The binder covers a patch on a Bacillus cereus group glycosyltransferase where a lysine-rich helix runs into a short loop and then a strand. The helix presents charged side chains, while the loop and strand offer asparagines and backbone groups for hydrogen bonding.

Target sequence: MITISLCMIVKNEEHTLDRCLQSVKGIPDEIIILDTGSIDRTKEIAKKWTNQVYNFKWIHDFSAARNEAFRHATMDYIFWLEMIF

Starting antibody Fv: VH: EVQLQESGPSLVKPSQTLSLTCSVTGDSNAYLSRSWIRKFPGNKLEYMGYILESGNTDYHPSLKSRISITRDTSKNQYYLQLNSVTTEDTATYYCASPSLDVWGAGTTVTVSS VL: DIVLTQSPATLSVTPGDSVSLSCRASQSVDSNLHWYQQKSHESPRLLIKYASELASGIPSRFSGSGSGTDFTLSINSVETEDFGMYFCQQDNDWLYTFGGGTKLEIK

The predicted pose of the binder on its target:
Amino acid sequence: MITISLCMIVKNEEHTLDRCLQSVKGIPDEIIILDTGSIDRTKEIAKKWTNQVYNFKWIHDFSAARNEAFRHATMDYIFWLEMIF
Amino acid sequence: EVQLQESGPSLVKPSQTLSLTCSVTGDSNAYLSRSWIRKFPGNKLEYMGYILESGNTDYHPSLKSRISITRDTSKNQYYLQLNSVTTEDTATYYCASPSLDVWGAGTTVTVSS
Amino acid sequence: DIVLTQSPATLSVTPGDSVSLSCRASQSVDSNLHWYQQKSHESPRLLIKYASELASGIPSRFSGSGSGTDFTLSINSVETEDFGMYFCQQDNDWLYTFGGGTKLEIK
């Protein structure tokens, strides 16, 4: 059985995040969310789906954000998704 | 505003099962996952585990063999069950929102013969 | 487990004093560290989120600083309602952990 970590980077997605996570419900075995500075309810919404919600200061470097998200991943494969701007 | 209230017995005998209920009131539809935390005598706090929107749970490794967190979304209630308790399980038990920004009032459970 | 070590265990001060409370993490938690106040017979109250962000409704005499492993909660001009326990908490891992607490008491 293949296991999947969904790794996401998000910012200010309070209106879309829940719908996005609902659409992939049951596919990932683990969800890791890096929040890069939301000022809305994005982190609250994310924490409905996973305890692995981390504040990550955005430094204009997707490689750094990806590496941080991957550090938390524990499954066979990683699916990377970006929900910023 | 979301309000959380724990309920259950205040005294449980060793080897029995501790069962607690967290009742959620107010505008809480966005917060379906809940955390359980306990505070021991001496002011030590322990995160016990959580239940997610998906229904999935994770538990503190030291409790994994004897803890269960469940929910009834139709009643807006969350449940903690801790089996085979000892006096070391004497604590104040809290339920909290997923971000731990809203806590219940807490319920003190003493495990004693 | 990420261990959070708070110091001092007890701080005795007079109202009007300014104080700093320390929280040290056993490994980096980046800015995923939060501070709570708990008074006798009350539940914990969030003061500072993400190391330095003041939580809603918290007086500006509270502030937080630090990142990585070393964090500080500061109270500028302690008021009588500030006495009680203070805890740090990390969520840099799914298994949240808390510090042992600092008791702020009247001298």

The structures, and the judgments of whether a change strengthens, weakens or preserves binding, are computed rather than measured. Binder residues are marked HC (heavy chain) or LC (light chain) and numbered sequentially along each chain; unmarked residues belong to the target. Each step modifies the baseline, the best design so far.

## Step 1

If HC L52Q, HC E53S and LC N92Y are introduced, predicted binding weakens greatly. In the baseline, HC L52 rests against W49 and T50, HC E53 makes a backbone hydrogen bond with K48, and LC N92 grazes the target. The variant has no reliable pose to explain the loss, and the starting design stays.

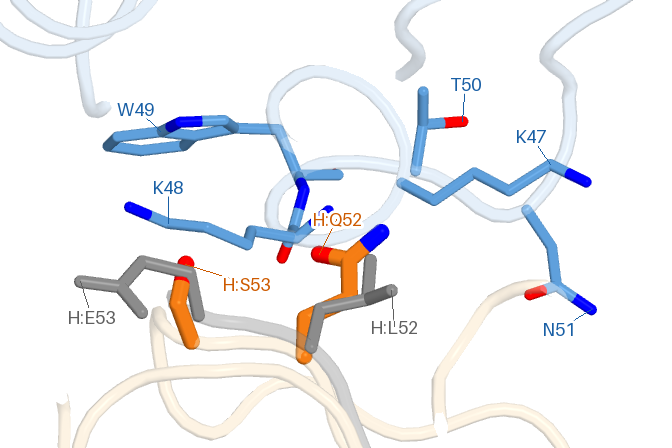
HC L52Q and HC E53S overlaid on the baseline pose near K48, W49 and T50, with old side chains gray, new ones orange and target residues blue. In every panel, a dashed line is a polar contact in that particular model; some don't hold up in repeat predictions, and the text doesn't count them.

## Step 2

The interface with HC A30P, HC Y50F and LC D91G is likely far worse than the baseline's. HC A30 is peripheral, HC Y50 lies against N51, and LC D91 forms a salt bridge with K47. Removing that charge pair is a plausible cause, though the variant cannot be placed with confidence.

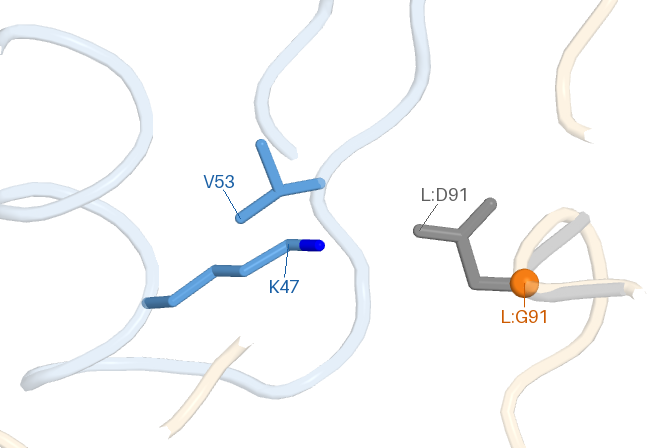
LC D91G overlaid on the baseline pose beside K47 and V53.

## Step 3

According to the prediction, HC L52Q, HC N56S and LC N32D make the binder better at holding the target. HC Q52 adds hydrogen bonds to T50, N51 and the I31 backbone, where leucine offers only packing. HC S56 comes within light reach of D29. LC D32 still bonds to N55 and adds a salt bridge to K43, a natural match for this basic helix.

The pose also shifts: HC S33 and HC Y50 gain bonds to the target backbone, while HC Y47 and LC Y96 lose theirs to N51. Credit cannot be divided, and all three replacements enter the baseline.

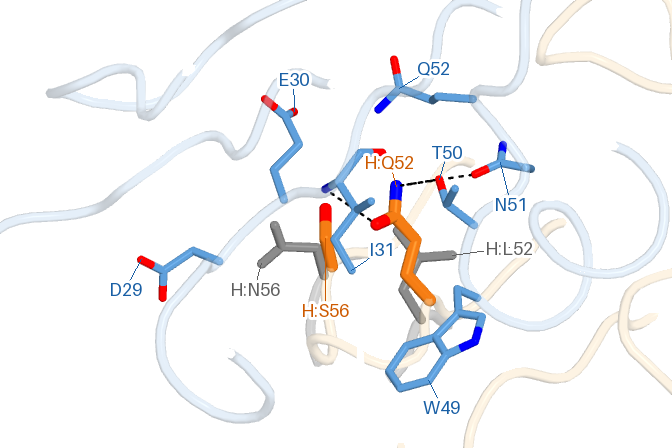
HC L52Q and HC N56S near D29, I31, T50 and N51, with the old binder overlaid on the new pose.

## Step 4

If HC D58G, LC D91G and LC N92Q go ahead, the baseline is expected to remain much the better binder. HC G58 loses the hydrogen bond to N51, and LC G91 keeps its backbone bond to K47 but gives up the salt bridge and packing. New bonds from LC Q92 to N55 apparently cannot compensate.

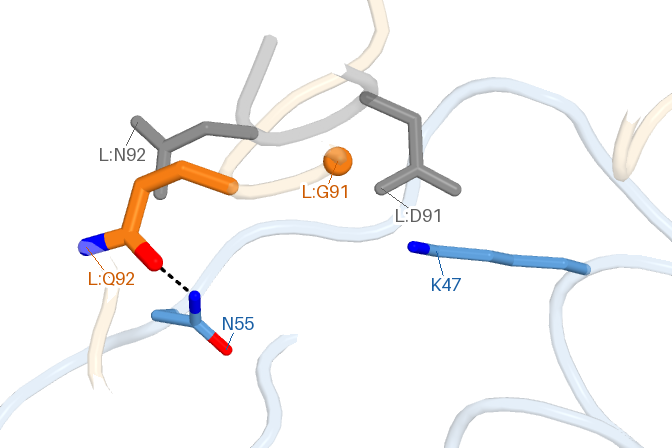
LC N92Q and LC D91G with K47 and N55.

## Step 5

Together, HC Y50S, LC Y50P and LC Y96R are predicted to be roughly binding-neutral. HC S50 trades bonds to the K47 and T50 backbone for one to N51, LC R96 adds bonds to N51, and LC P50 sheds only faint contacts. Gains and losses seem to cancel, and the baseline is kept.

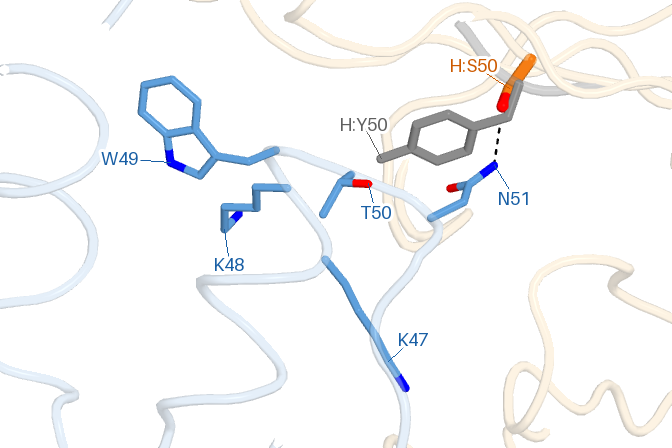
HC Y50S beside K47, T50 and N51.

## Step 6

With HC S33L, HC Q52L and HC S54K, the variant is modelled to bind tighter than the baseline. HC L33 exchanges bonds to the K48 and W49 backbone for packing against T50. HC position 52 returns to leucine and loses its hydrogen bonds. Where HC S54 bonds to the D29 backbone, lysine pairs with that residue's acidic side chain and bonds to the I27 backbone, while HC S56 takes over the bond to the D29 backbone. The added charge pairing and packing may both help, and all three replacements carry forward.

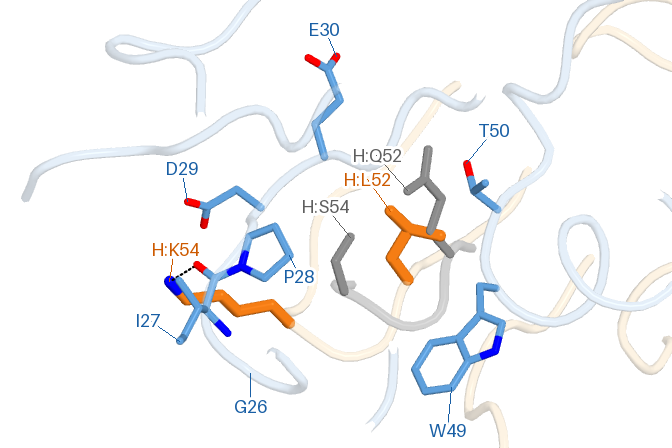
HC Q52L and HC S54K with I27, D29, W49 and T50.

## Step 7

If HC Y31Q, HC S99Y and HC D101W are introduced, computed binding falls steeply. In the baseline, HC Y31 bonds to D18 and lies against K48 and W49, while HC S99 and HC D101 skim K48. Losing one ring or crowding in two others could be responsible, but no dependable pose emerges.

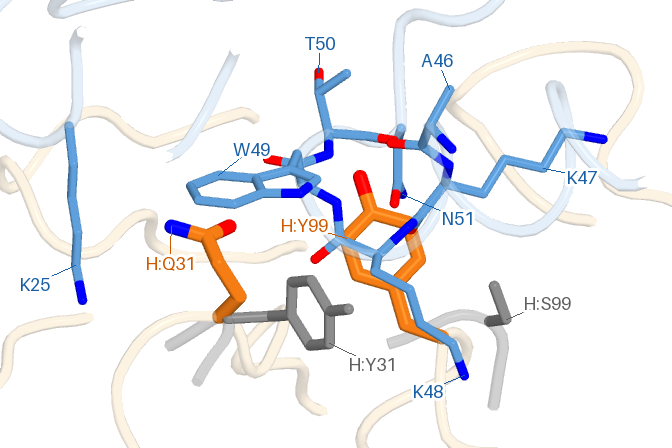
HC Y31Q and HC S99Y overlaid on the baseline pose near K47, K48 and W49.

## Step 8

The interface with HC K54T, LC D91S and LC W94P is likely much poorer than the baseline's. All three positions disengage, giving up the salt bridges to D29 and K47 and the tryptophan's contacts with N51 and Q52. The pose moves, and LC D32 also loses its bridge to K47.

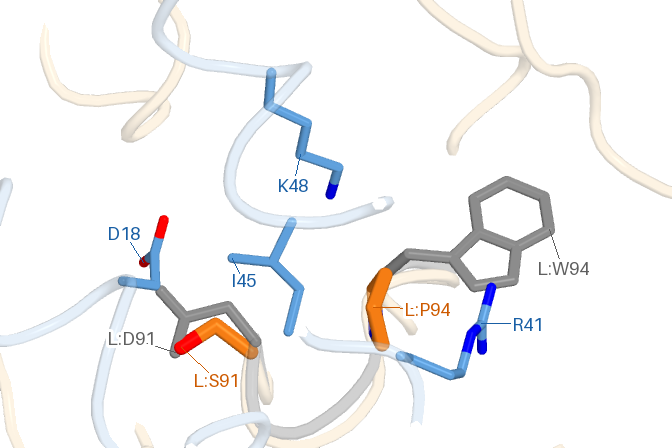
LC W94P and LC D91S with D18, R41, I45 and K48, the old binder overlaid on the new pose.

## Step 9

By prediction, HC Y50K, HC D101N and LC Y50I leave the binder far worse at holding the target. Of the original residues, only HC Y50 makes a substantial contact, with N51. Serine there is tolerated in step 5, so lysine's charge or length may matter more than the missing ring, though the pose is too uncertain to tell.

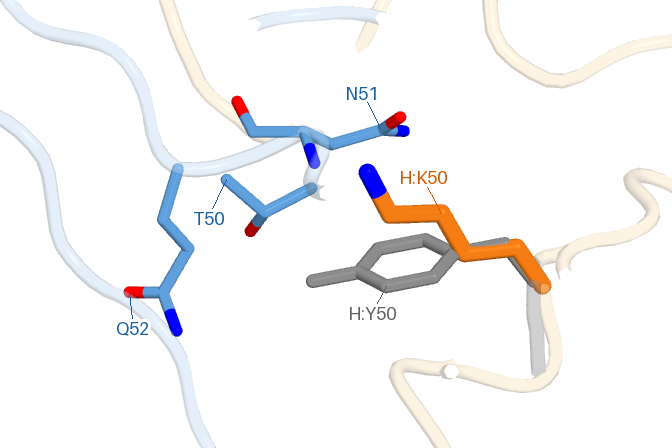
HC Y50K overlaid on the baseline pose beside T50, N51 and Q52.

## Step 10

If HC L33T, HC Y50R and LC D91E go ahead, the baseline remains the better predicted binder by a wide margin. The replaced residues contact T50, N51 and K47, respectively. Glutamate preserves the charge facing K47 but lengthens the side chain; without a credible pose, its effect cannot be separated from the others.

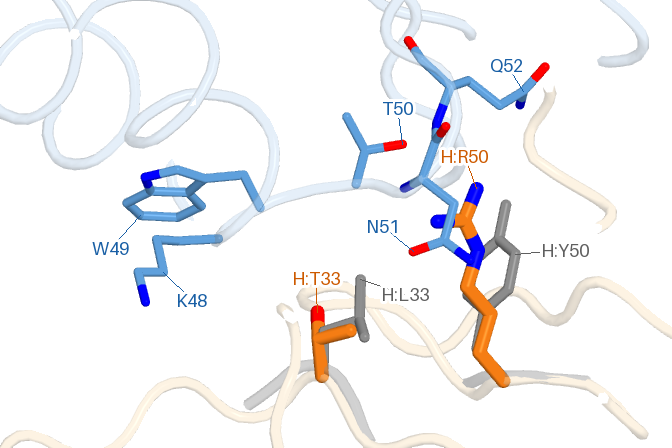
HC Y50R and HC L33T overlaid on the baseline pose near T50 and N51.

## Step 11

Combining HC L33E, LC D32I and LC D93N is a large predicted loss for binding. Isoleucine cannot reproduce the bridges from LC D32 to K43 and K47, and glutamate puts a charge where HC L33 meets T50. LC D93 has little contact to lose. The variant finds no settled pose, so the cause remains uncertain.

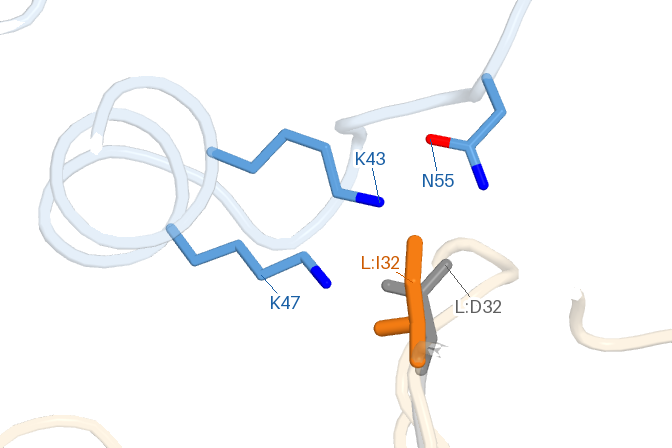
LC D32I overlaid on the baseline pose with K43, K47 and N55.

## Step 12

With HC E53D, HC K54S and LC D32N, the variant is modelled to bind far more weakly. Packing against K25 and the salt bridges from these positions give way to glancing contacts. The last two replacements restore starting residues, which suggests that the charges gained in steps 3 and 6 matter.

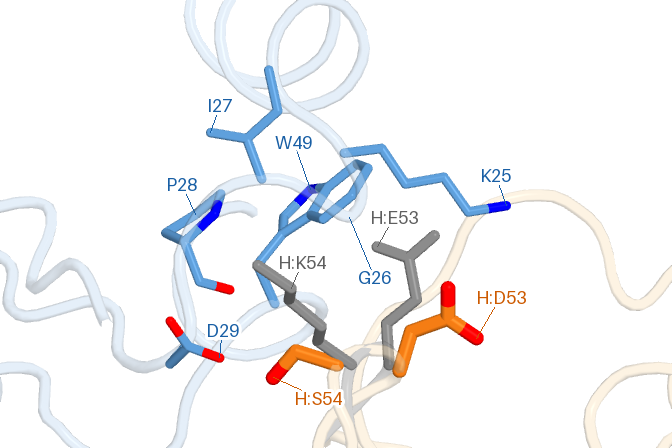
HC K54S and HC E53D beside K25, P28 and D29.

## Step 13

If HC E53W, LC D91K and LC Y96R are introduced, binding is expected to weaken sharply. The original residues meet K25, K47 and N51, respectively, and the variant has no trustworthy pose. LC R96 is tolerated in step 5, so suspicion falls on a lysine facing K47 or on the bulky tryptophan.

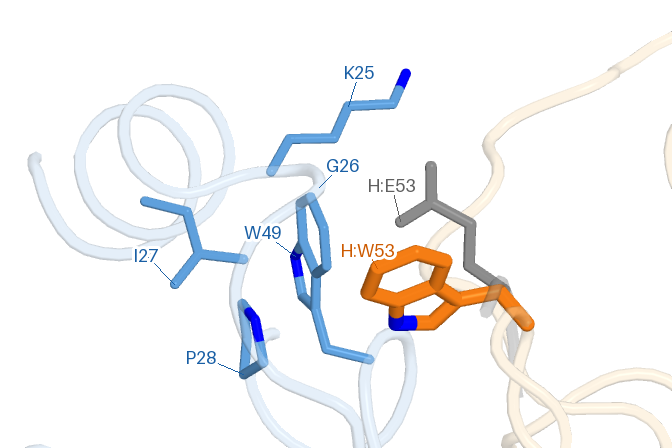
HC E53W with K25, G26 and W49.

## Step 14

The interface with HC L52R, LC Y50D and LC D91W is likely far inferior to the baseline's. HC R52 gains contacts with E30 and Q52, while LC D50 makes no lasting contact. LC W91 lies against K43 and K47, but the bridges to K47 from LC positions 91 and 32 both disappear. Packing seems a poor substitute for charge here.

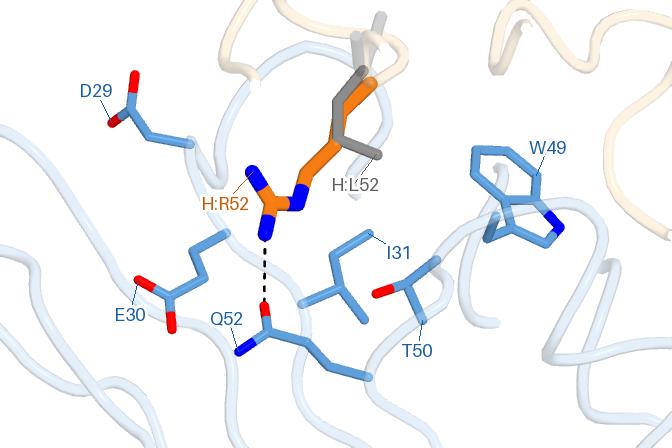
HC L52R near E30, T50 and Q52.

## Step 15

According to the prediction, HC K54Y, LC Y50D and LC E53D greatly loosen the binder's hold. HC Y54 settles against K25 and G26 instead of pairing with D29. LC D53 loses the bridge to R41, perhaps because aspartate is too short, and LC D50 loses the tyrosine's faint contact with the helix.

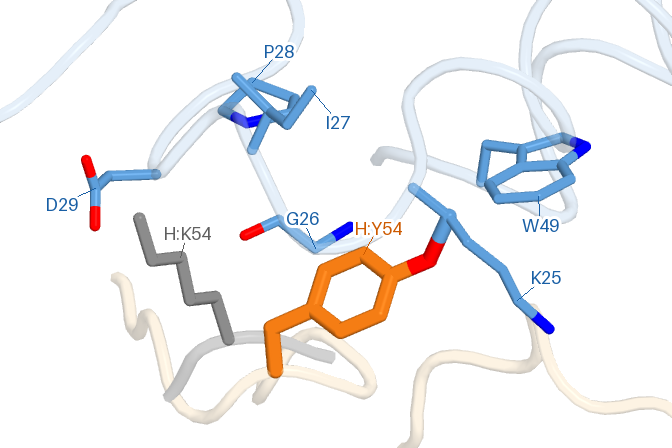
HC K54Y beside K25, G26 and D29.

## Step 16

If HC Y31F, LC E53Q and LC D93E go ahead, the baseline stays the better predicted binder, by a clear but more moderate margin. Lacking the hydroxyl, HC F31 loses the bond to D18, and its ring leaves K48 and W49. Neutral LC Q53 gives up R41, while LC E93 remains peripheral.

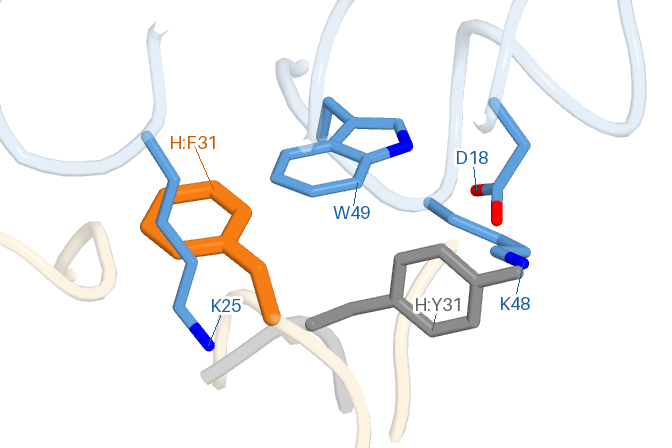
HC Y31F with D18, K25, K48 and W49.

## Step 17

Together, HC E53D, HC P98L and LC W94S are a large computed loss for binding. HC D53 still meets K25, HC L98 contacts W49 and T50 in place of K48, and LC S94 keeps N51 but loses Q52. These modest changes do not readily explain the size of the drop.

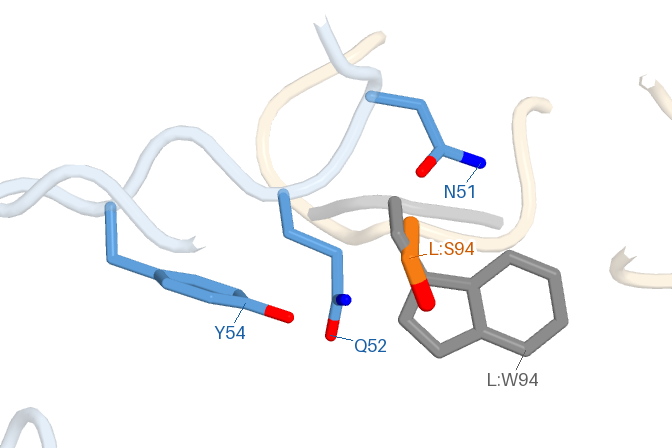
LC W94S beside N51, Q52 and Y54.

## Step 18

With HC P98L, LC D30Y and LC D32E, the variant is predicted to bind much more weakly. LC E32 retains both lysine bridges, but it and LC Y30 lose their hydrogen bonds to N55, although LC N92 gains one. HC L98 again leaves K48, making it a suspect shared with step 17, though it is never tested alone.

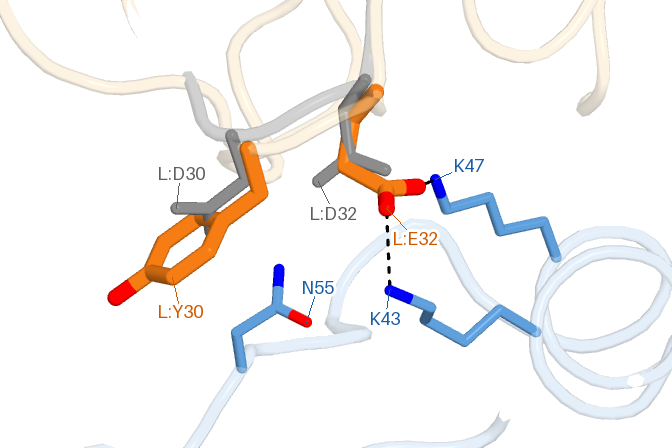
LC D32E and LC D30Y with K43, K47 and N55.

## What the target asks of a binder

The best design is the step 6 baseline, which carries HC S33L, HC S54K, HC N56S and LC N32D. It is predicted to bind far better than the start, with a confidently modelled interface.

Final sequence: VH: EVQLQESGPSLVKPSQTLSLTCSVTGDSNAYLLRSWIRKFPGNKLEYMGYILEKGSTDYHPSLKSRISITRDTSKNQYYLQLNSVTTEDTATYYCASPSLDVWGAGTTVTVSS VL: DIVLTQSPATLSVTPGDSVSLSCRASQSVDSDLHWYQQKSHESPRLLIKYASELASGIPSRFSGSGSGTDFTLSINSVETEDFGMYFCQQDNDWLYTFGGGTKLEIK

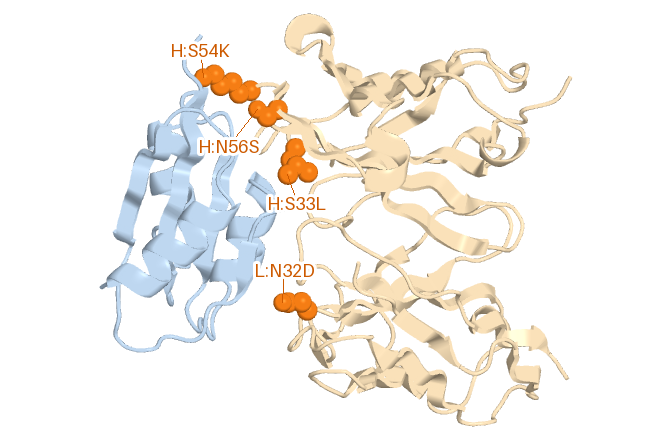
The final complex, with the target pale blue, the binder pale orange and side chains that differ from the start as orange spheres.

Because replacements come in groups, preferences at single positions are inferences. The predictions favor matched charges across the site: aspartates at LC 32 and LC 91 for the K43 and K47 pair, glutamate at LC 53 for R41, and lysine at HC 54 for D29.

They also favor keeping tyrosine at HC 31 against D18, K48 and W49, leucine at HC 33 against T50, and proline at HC 98 against K48. N51 is best served by hydrogen bonds and packing, here from HC Y47, HC Y50, LC W94 and LC Y96, with some room for other polar partners. N55 takes hydrogen bonds from LC D30 and LC D32.

The predictions disfavor trading salt bridges for bulk or small neutral side chains, and placing positive charge at HC 50. Every variant that replaces LC D91 fares far worse, and even swaps between aspartate and glutamate appear only in losing combinations, so preserving length as well as charge is the safer choice.